# Tuning a minibinder against KWG Leptospira

The target is a Moraxella protein annotated as KWG Leptospira, or possibly one domain of it. Its site spans strands and loops that mix aromatic, aliphatic and charged side chains.

Target sequence: MAGVKQNGKWGYIDKTGKVVIPIQYNDIRNFSEGLAGVEQDGKWGFIEKTGKVAISFQYDYAERFSDGLAGVEQNDKNGFVDKTGKVIIPIQYDYAEKFLDGLAKVKQNGKYGFVDKAGKAVIPIQYNHVWDFVMDKAIVELNGEIFYIDKTGKRID

The starting design is a helical minibinder of 66 residues: QETRRDRRRRLADERDRALFERAKKRYGGEGLAFLERQYAAQVALNRRERLEDIAASRSLRERHAR

The two are predicted to dock like this:
């Protein structure tokens, strides 16, 4: 199922090109893990593949679902919701990226860290800069010192 | 005009590059080679995620908008 745009509005079509969710939204995301972010009148919500609203239009922005959670933004703060719309990770971070391999990069008060899917800051929010984890390592900067950490937050160089 | 998502992505790329340039001063020899590989992987990951979003939407729009 994929997005299609007509006359400035978005809907969804099936693999044969048949419109299955009417063209009506101002913006959309692709379906991921059974739900799709859709935007109407400046607010994002999520719909099921049937077109039924699963999470009401209420967020300033919404990311795709990944690892069972989707990033949402409200009033320039970021958090994560589950597929029922329950807020699992409070909408309070200045910046957040989607989950990759069970961790999501977050920023609070000018510092970076990573949270797990339960919202625990397994990599404490203390770094001036961080990269994403690649090959289970991430380079970080803490008070001018640059080094690598693993996914548990342990320094490894 | 640049969207909010595109701006956030651009700023993230700029920060990654800035960290890379500072980190190059710390590492040499084999350590620098490893750092360069990690930076290239970081850039590729970010680019792939962006292209997957764009390609999926554009591909279906192109097939059915015409």
């Amino acid at each position: 199922m994929a997005g299609v745009k007509q006359n400035g509005k978005w809907g969804y079509i099936d693999k044969t090109g048949k419109v299955v969710i009417p063209i009506q939204y101002n913006d959309i995301r692709n379906f991921s893990e059974g739900l799709a972010g859709v935007e109407q009148d400046g607010k994002w919500g999520f719909i099921e593949k049937t077109g039924k609203v699963a999470i009401s239009f209420q967020y300033d922005y919404a990311e795709r679902f990944s690892d069972g959670l989707a990033g949402v933004e409200q009033n320039d703060k970021n958090g994560f919701v589950d597929k029922t719309g329950k807020v699992i990770i409070p909408i309070q971070y200045d910046y957040a990226e989607k989950f990759l391999d069970g961790l999501a990069k977050v920023k609070q008060n000018g510092k970076y860290g990573f949270v797990d899917k339960a919202g625990k800051a397994v990599i404490p929010i203390q770094y001036n800069h961080v990269w994403d984890f690649v090959m289970d390592k991430a380079i970080v900067e803490l008070n001018g010192e640059i080094f690598y950490i693993d996914k548990t937050g342990k320094r490894i160089d | 005009q640049e969207t909010r998502r595109d701006r956030r992505r651009r700023l993230a790329d700029e920060r990654d590059r800035a960290l890379f340039e500072r980190a190059k001063k710390r590492y040499g020899g084999e350590g620098l080679a490893f750092l360069e590989r990690q930076y290239a992987a970081q850039v590729a990951l970010n680019r792939r995620e962006r292209l997957e979003d764009i390609a999926a939407s554009r591909s279906l729009r192109e097939r059915h908008a015409r």

All structures and outcomes here come from a structure prediction model, so real binding may differ. Each trial changes the running best binder and is compared with it.

## 1. What does L to Y at position 19 do?

Result: The change is predicted to be tolerated, and the start remains the running best. On the first helix, leucine rests against target H129, W131, I139 and I146. Tyrosine gives up the isoleucines but hydrogen bonds to target E141, which loses its salt bridge to binder R22. These effects may cancel.

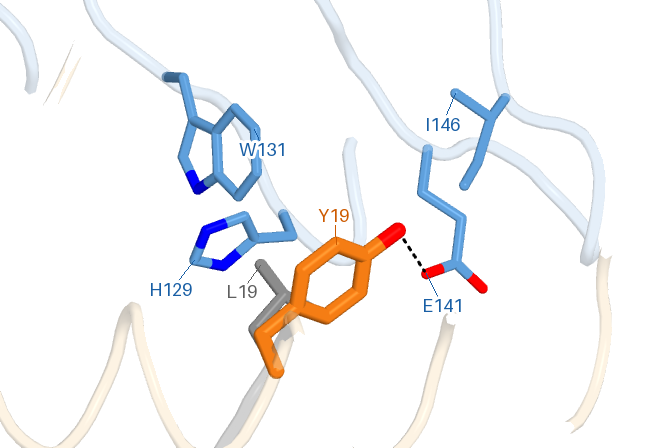
L to Y at position 19, overlaid with the old side chain gray, the new orange, and target H129, W131, E141 and I146 blue. In every panel, a dashed line is a polar contact in that particular model; the text goes by what most predictions agree on, which may be fewer bonds.

## 2. What about R to V at position 5, R to V at position 26 and Q to A at position 38?

Result: Computed binding holds steady, and none is kept. Hydrogen bonds to target Y61 and the backbones of I146 and V134 disappear. Removing positive charges near target R29 and R155 may compensate.

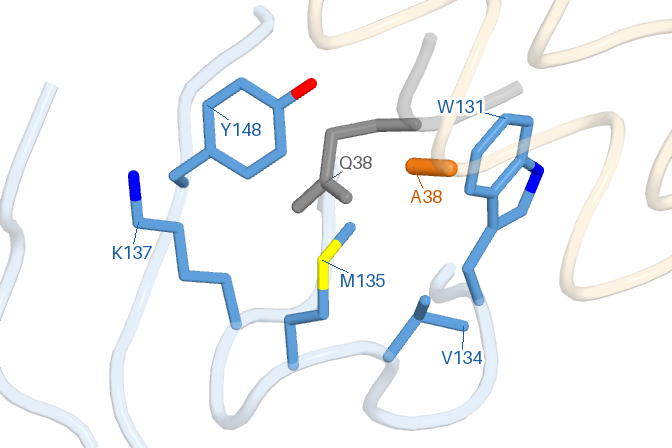
Q to A at position 38, with target W131, V134 and Y148.

## 3. How do R to T at position 5, A to F at position 23 and Q to Y at position 42 fare?

Result: Predicted affinity is far lower, so all are dropped. Originally, R5 and Q42 hydrogen bond to target Y61 and D132 respectively, while A23 grazes target I139 and I146. The variant cannot be placed reliably, and no single change can be blamed.

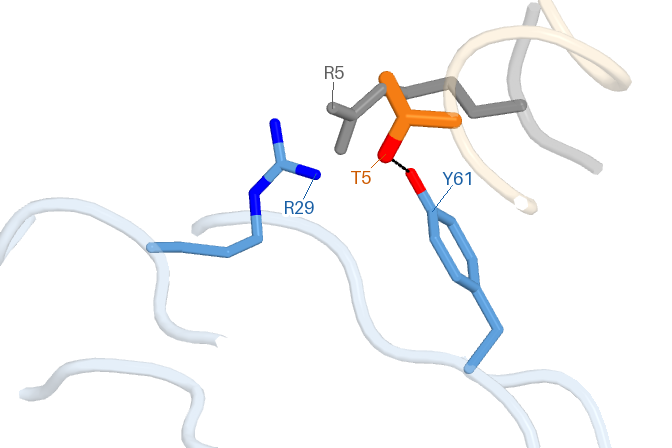
R to T at position 5, with target R29 and Y61.

## 4. What follows from L to T at position 60?

Result: Expected affinity is similar, and leucine stays. This third-helix position swaps its contact with target I13 for one with W10, apparently an even trade.

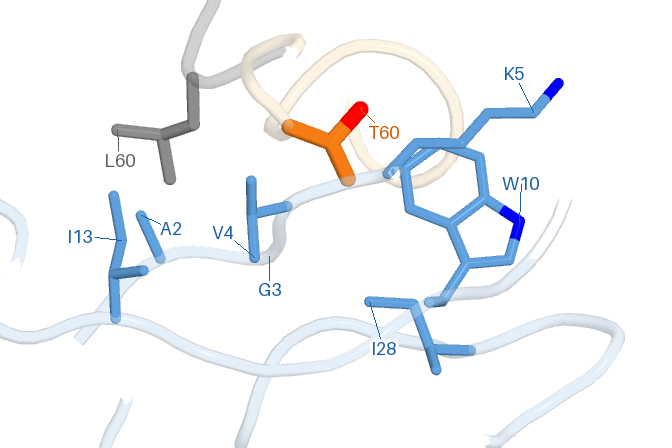
L to T at position 60, with target W10 and I13.

## 5. What does H to R at position 64 do?

Result: The change is predicted to be neutral and is not kept. Histidine only brushes target V4, and arginine only brushes target Q6, suggesting that neither contributes much.

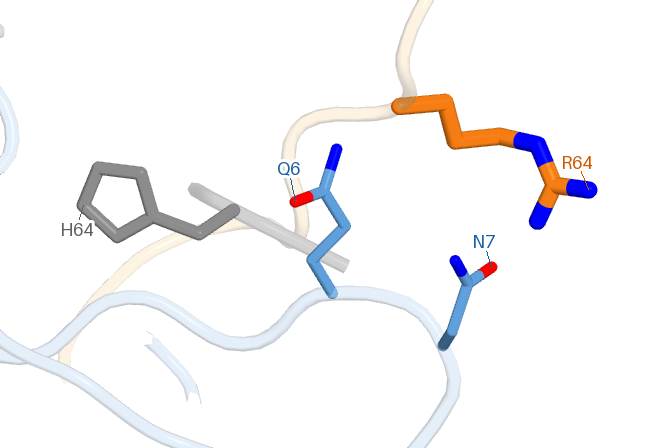
L to R is not the change here: the overlay shows H to R at position 64, with target Q6 and N7.

## 6. How does L to R at position 35 fare?

Result: This variant is expected to be a weaker binder, so leucine stays. From the second helix, L35 leans on target W131. Arginine yields no dependable pose, but a charged group plausibly suits this nonpolar contact poorly.

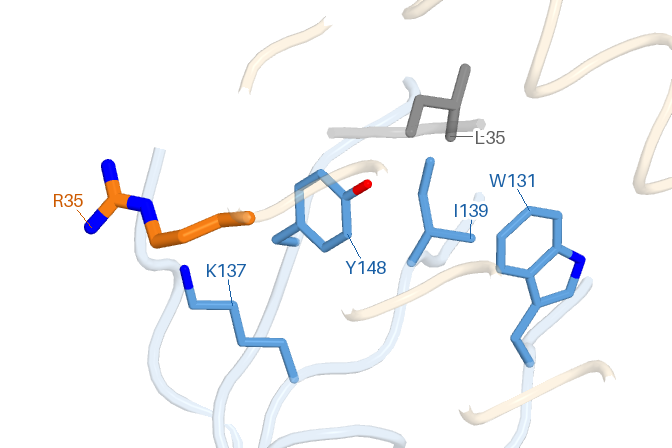
L to R at position 35, laid onto the earlier pose, with target W131, K137 and I139.

## 7. What about Y to F at position 27, Y to F at position 39 and H to R at position 64?

Result: Together they are predicted to be tolerated, and the running best stands. F27 keeps target Y148 and adds I139, F39 still meets target W131, and R64 has no lasting partner. The rings seem to matter more than their hydroxyls.

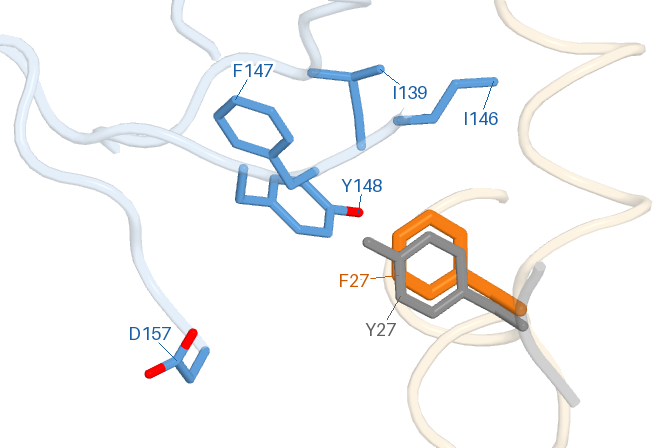
Y to F at position 27, with target I139 and Y148.

## 8. What happens with A to V at position 23?

Result: Computed binding goes down, and alanine stays. A23 lies just within reach of target I139 and I146, so a branched side chain may crowd them, though there is no trustworthy pose to confirm it. Crowding would also fit phenylalanine in trial 3.

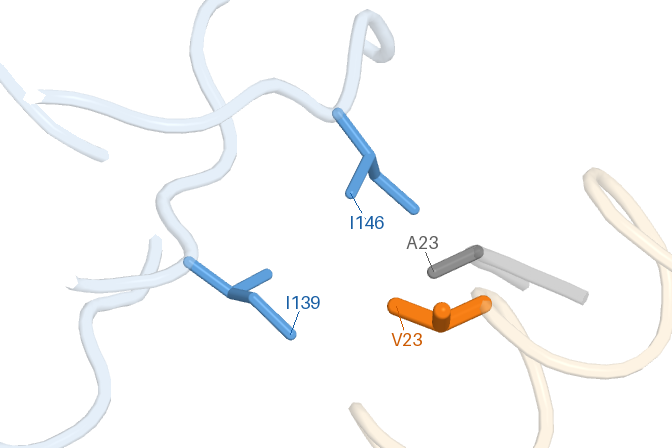
A to V at position 23, with target I139 and I146.

## 9. What does R to Q at position 5 do?

Result: Predicted affinity is essentially unchanged, so arginine remains. Glutamine loses the hydrogen bond to target Y61 but removes a like charge beside target R29, perhaps breaking even.

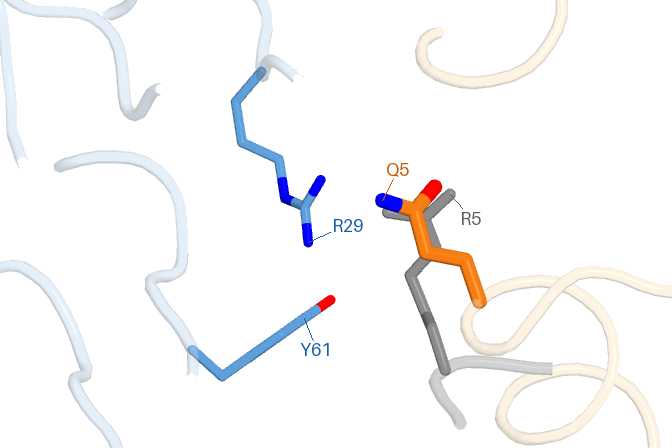
R to Q at position 5, with target R29 and Y61.

## 10. How does R to Y at position 9 fare?

Result: The change is expected to enhance affinity and joins the running best. Neither side chain holds a steady target contact, so the cause is unclear. Elsewhere, the binder's backbone gains hydrogen bonds to target R64 and N30, and binder A55 meets target W10, hinting at an indirect effect.

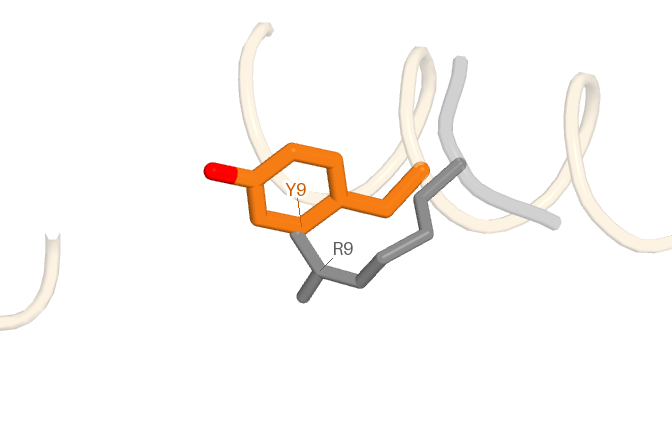
R to Y at position 9, with no target residue close enough to draw.

## 11. What follows from R to W at position 5?

Result: Predicted affinity is lower, and the change is discarded. Tryptophan lies against target R29 and Y61 as arginine does, but binder R8 loses its salt bridge to target E73 and its packing with Y61 and Y95. Since smaller glutamine is tolerated, bulk may be disturbing this neighbor.

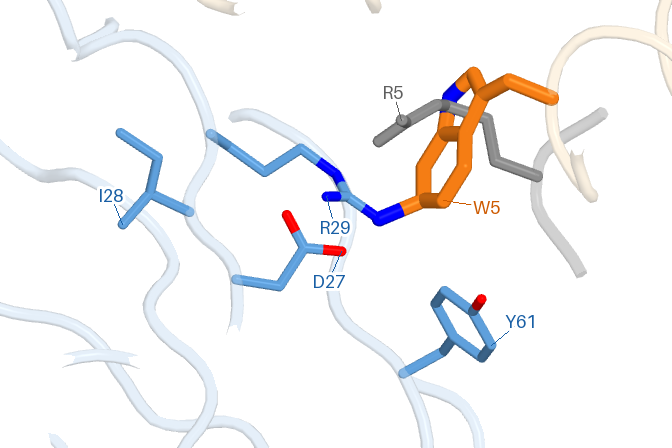
R to W at position 5, with target R29 and Y61.

## 12. What about R to P at position 4, L to A at position 35 and Y to F at position 39?

Result: The set is predicted to be severely damaging and is dropped. No reliable pose emerges. Proline cannot replace R4's salt bridge to target E73, and alanine offers target W131 less surface than leucine. Either could matter, while F39, tolerated in trial 7, seems a less likely cause.

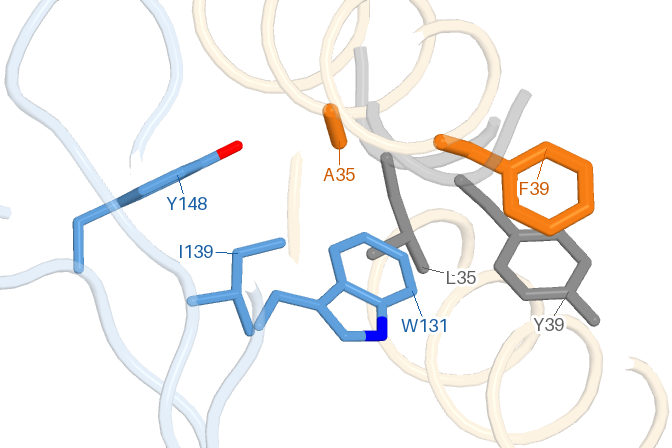
L to A at position 35 and Y to F at position 39, with target W131, I139 and Y148.

## 13. What happens with L to I at position 45?

Result: This is expected to reduce affinity, so the running best stands. Leucine sits against target D132, whereas isoleucine only skims L100, D132 and V134. Binder A55 also leaves target W10 and I28. Branching nearer the backbone may loosen the fit in this setting.

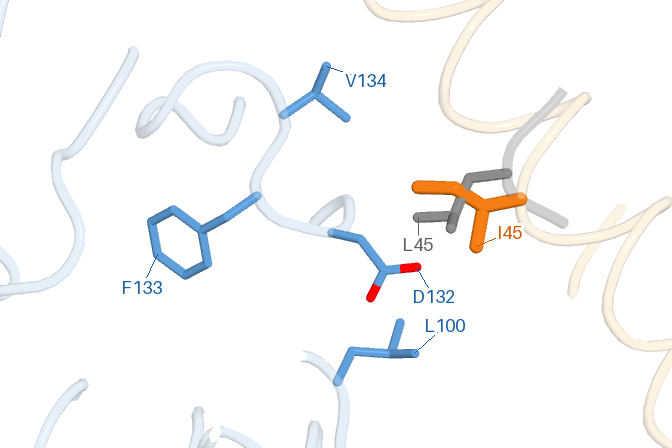
L to I at position 45, with target L100, D132 and V134.

## 14. What does R to S at position 15 do?

Result: Computed binding goes down, and arginine is retained. R15 hydrogen bonds to target Y112 while lying along H129. Serine hydrogen bonds to target H129 instead, but seems too short to serve both partners.

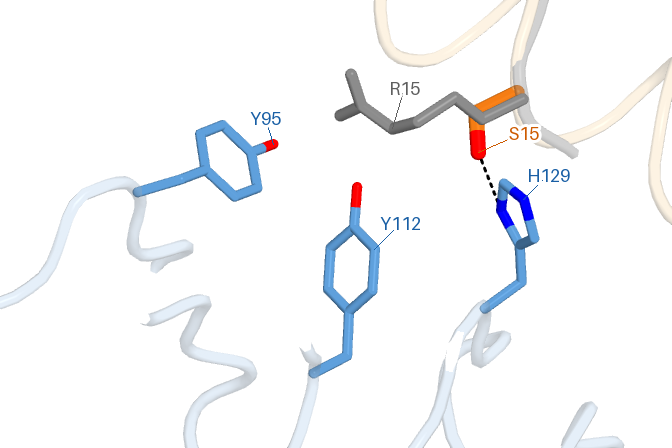
R to S at position 15, with target Y95, Y112 and H129.

## 15. How does R to E at position 22 fare?

Result: The variant is expected to be a far weaker binder and is set aside. Glutamate touches target I146, but the salt bridge to target E141 is gone, as is binder R15's hydrogen bond to target Y112. Putting an acid near another acid probably adds to the cost.

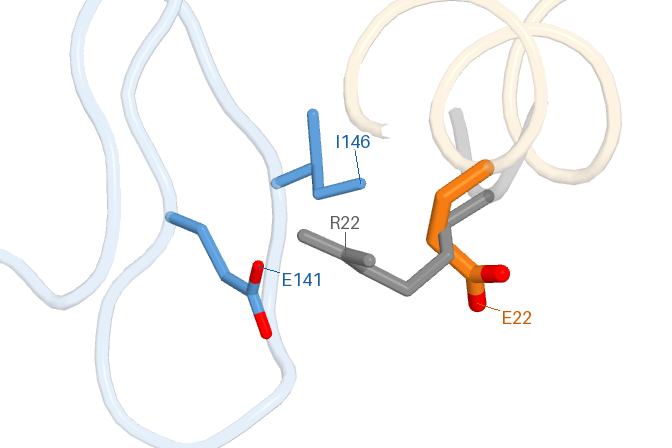
R to E at position 22, with target E141 and I146.

## 16. What follows from F to E at position 34?

Result: Computed binding goes up, and E34 is carried forward. Phenylalanine rests against target K137 and Y148, while glutamate forms a salt bridge with that lysine, apparently a better match. Binder L35 and Q38 also gain packing against target I139 and K137, respectively.

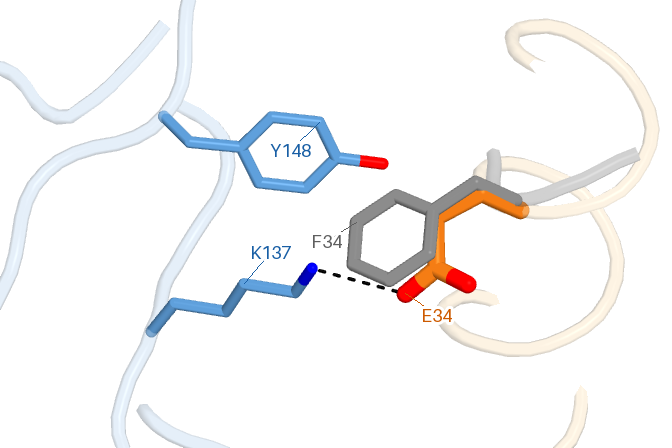
F to E at position 34, with target K137 and Y148.

## 17. What about L to I at position 45, E to R at position 49 and R to P at position 58?

Result: The combination is predicted to be advantageous, and all three enter the running best. The binder shifts on the target. Position 49 trades salt bridges with target R64 and K98 for ones with E97 and D132, and bonds to the K98 backbone, despite the positive K105 nearby.

Where R58 has no steady partner, proline nestles against target W10, I28, R29 and N30. Binder I45, unfavorable alone in trial 13, now packs against target L100 and D132. The new pose may accommodate it better, but the credit belongs to the set.

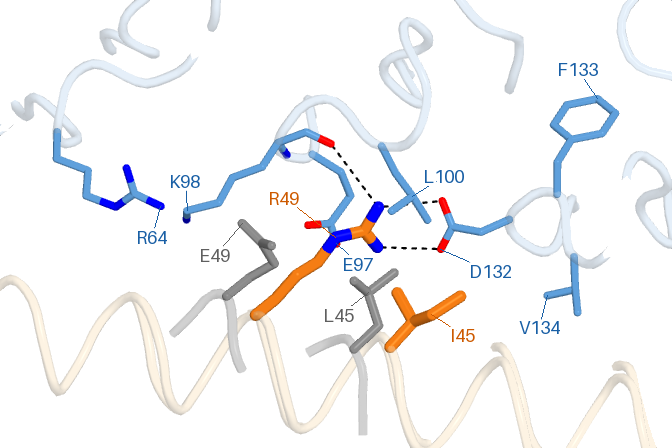
E to R at position 49 and L to I at position 45, with target E97, K98, L100 and D132.

## 18. What happens with R to Y at position 63?

Result: Computed binding stays level, and arginine remains. Neither residue engages the target steadily from this spot on the third helix, and the polar contacts gained and lost elsewhere appear to balance.

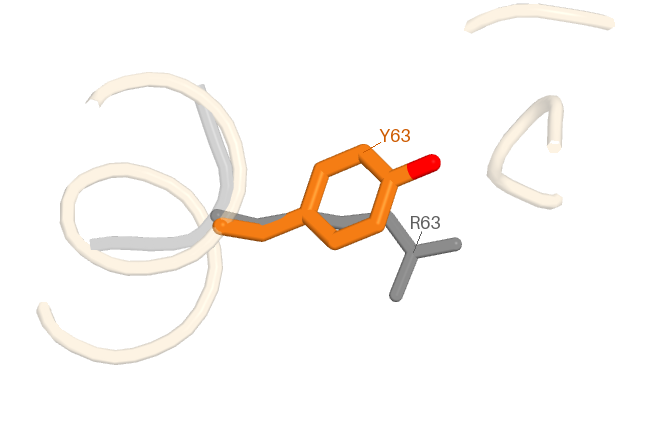
R to Y at position 63, with no target residue close enough to draw.

## 19. What does Y to F at position 27 do on its own?

Result: It is predicted to be tolerated but is not adopted. The ring keeps target I139 and Y148 while losing its hydrogen bond to D157, and binder R26 changes backbone partners. As in trial 7, the hydroxyl looks dispensable.

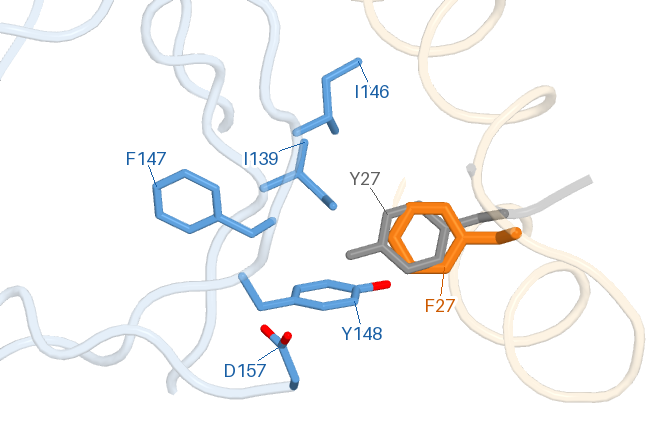
Y to F at position 27, with target I139, Y148 and D157.

## What this target wants

The overall best is the design from trial 17, carrying Y9, E34, I45, R49 and P58. Its predicted affinity is far higher than the start's, and its interface is modelled with confidence.

Final sequence: QETRRDRRYRLADERDRALFERAKKRYGGEGLAELERQYAAQVAINRRRRLEDIAASPSLRERHAR

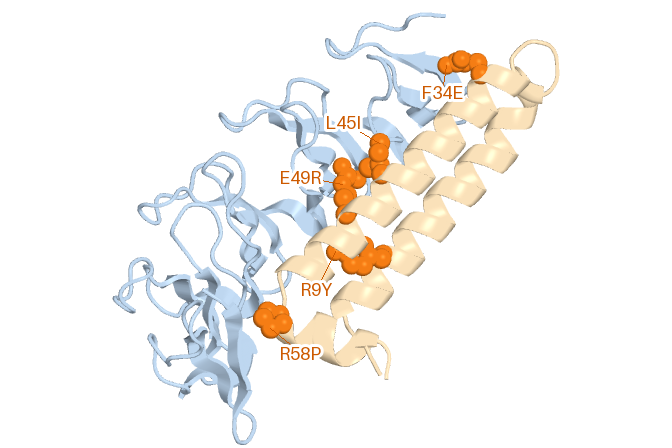
The final complex, with the target pale blue, the binder pale orange and side chains that differ from the start as orange spheres.

The predictions favor a nonpolar cradle for target W131, built from binder L19, F20, L35 and Y39. Beside it, they favor a small residue at position 23 and accept either tyrosine or phenylalanine at 27, against target I139 and Y148.

Around that core, they favor complementary polar partners: binder R22 for target E141, E34 for target K137, R8 for target E73, and a long R15 reaching target Y112. Binder I45, R49 and P58 are supported as a group, while Y9 helps without a direct contact.

The changes to avoid, by these predictions, are reversing the charge at binder position 22, enlarging 23, shortening 15, and placing arginine at 35 or tryptophan at 5.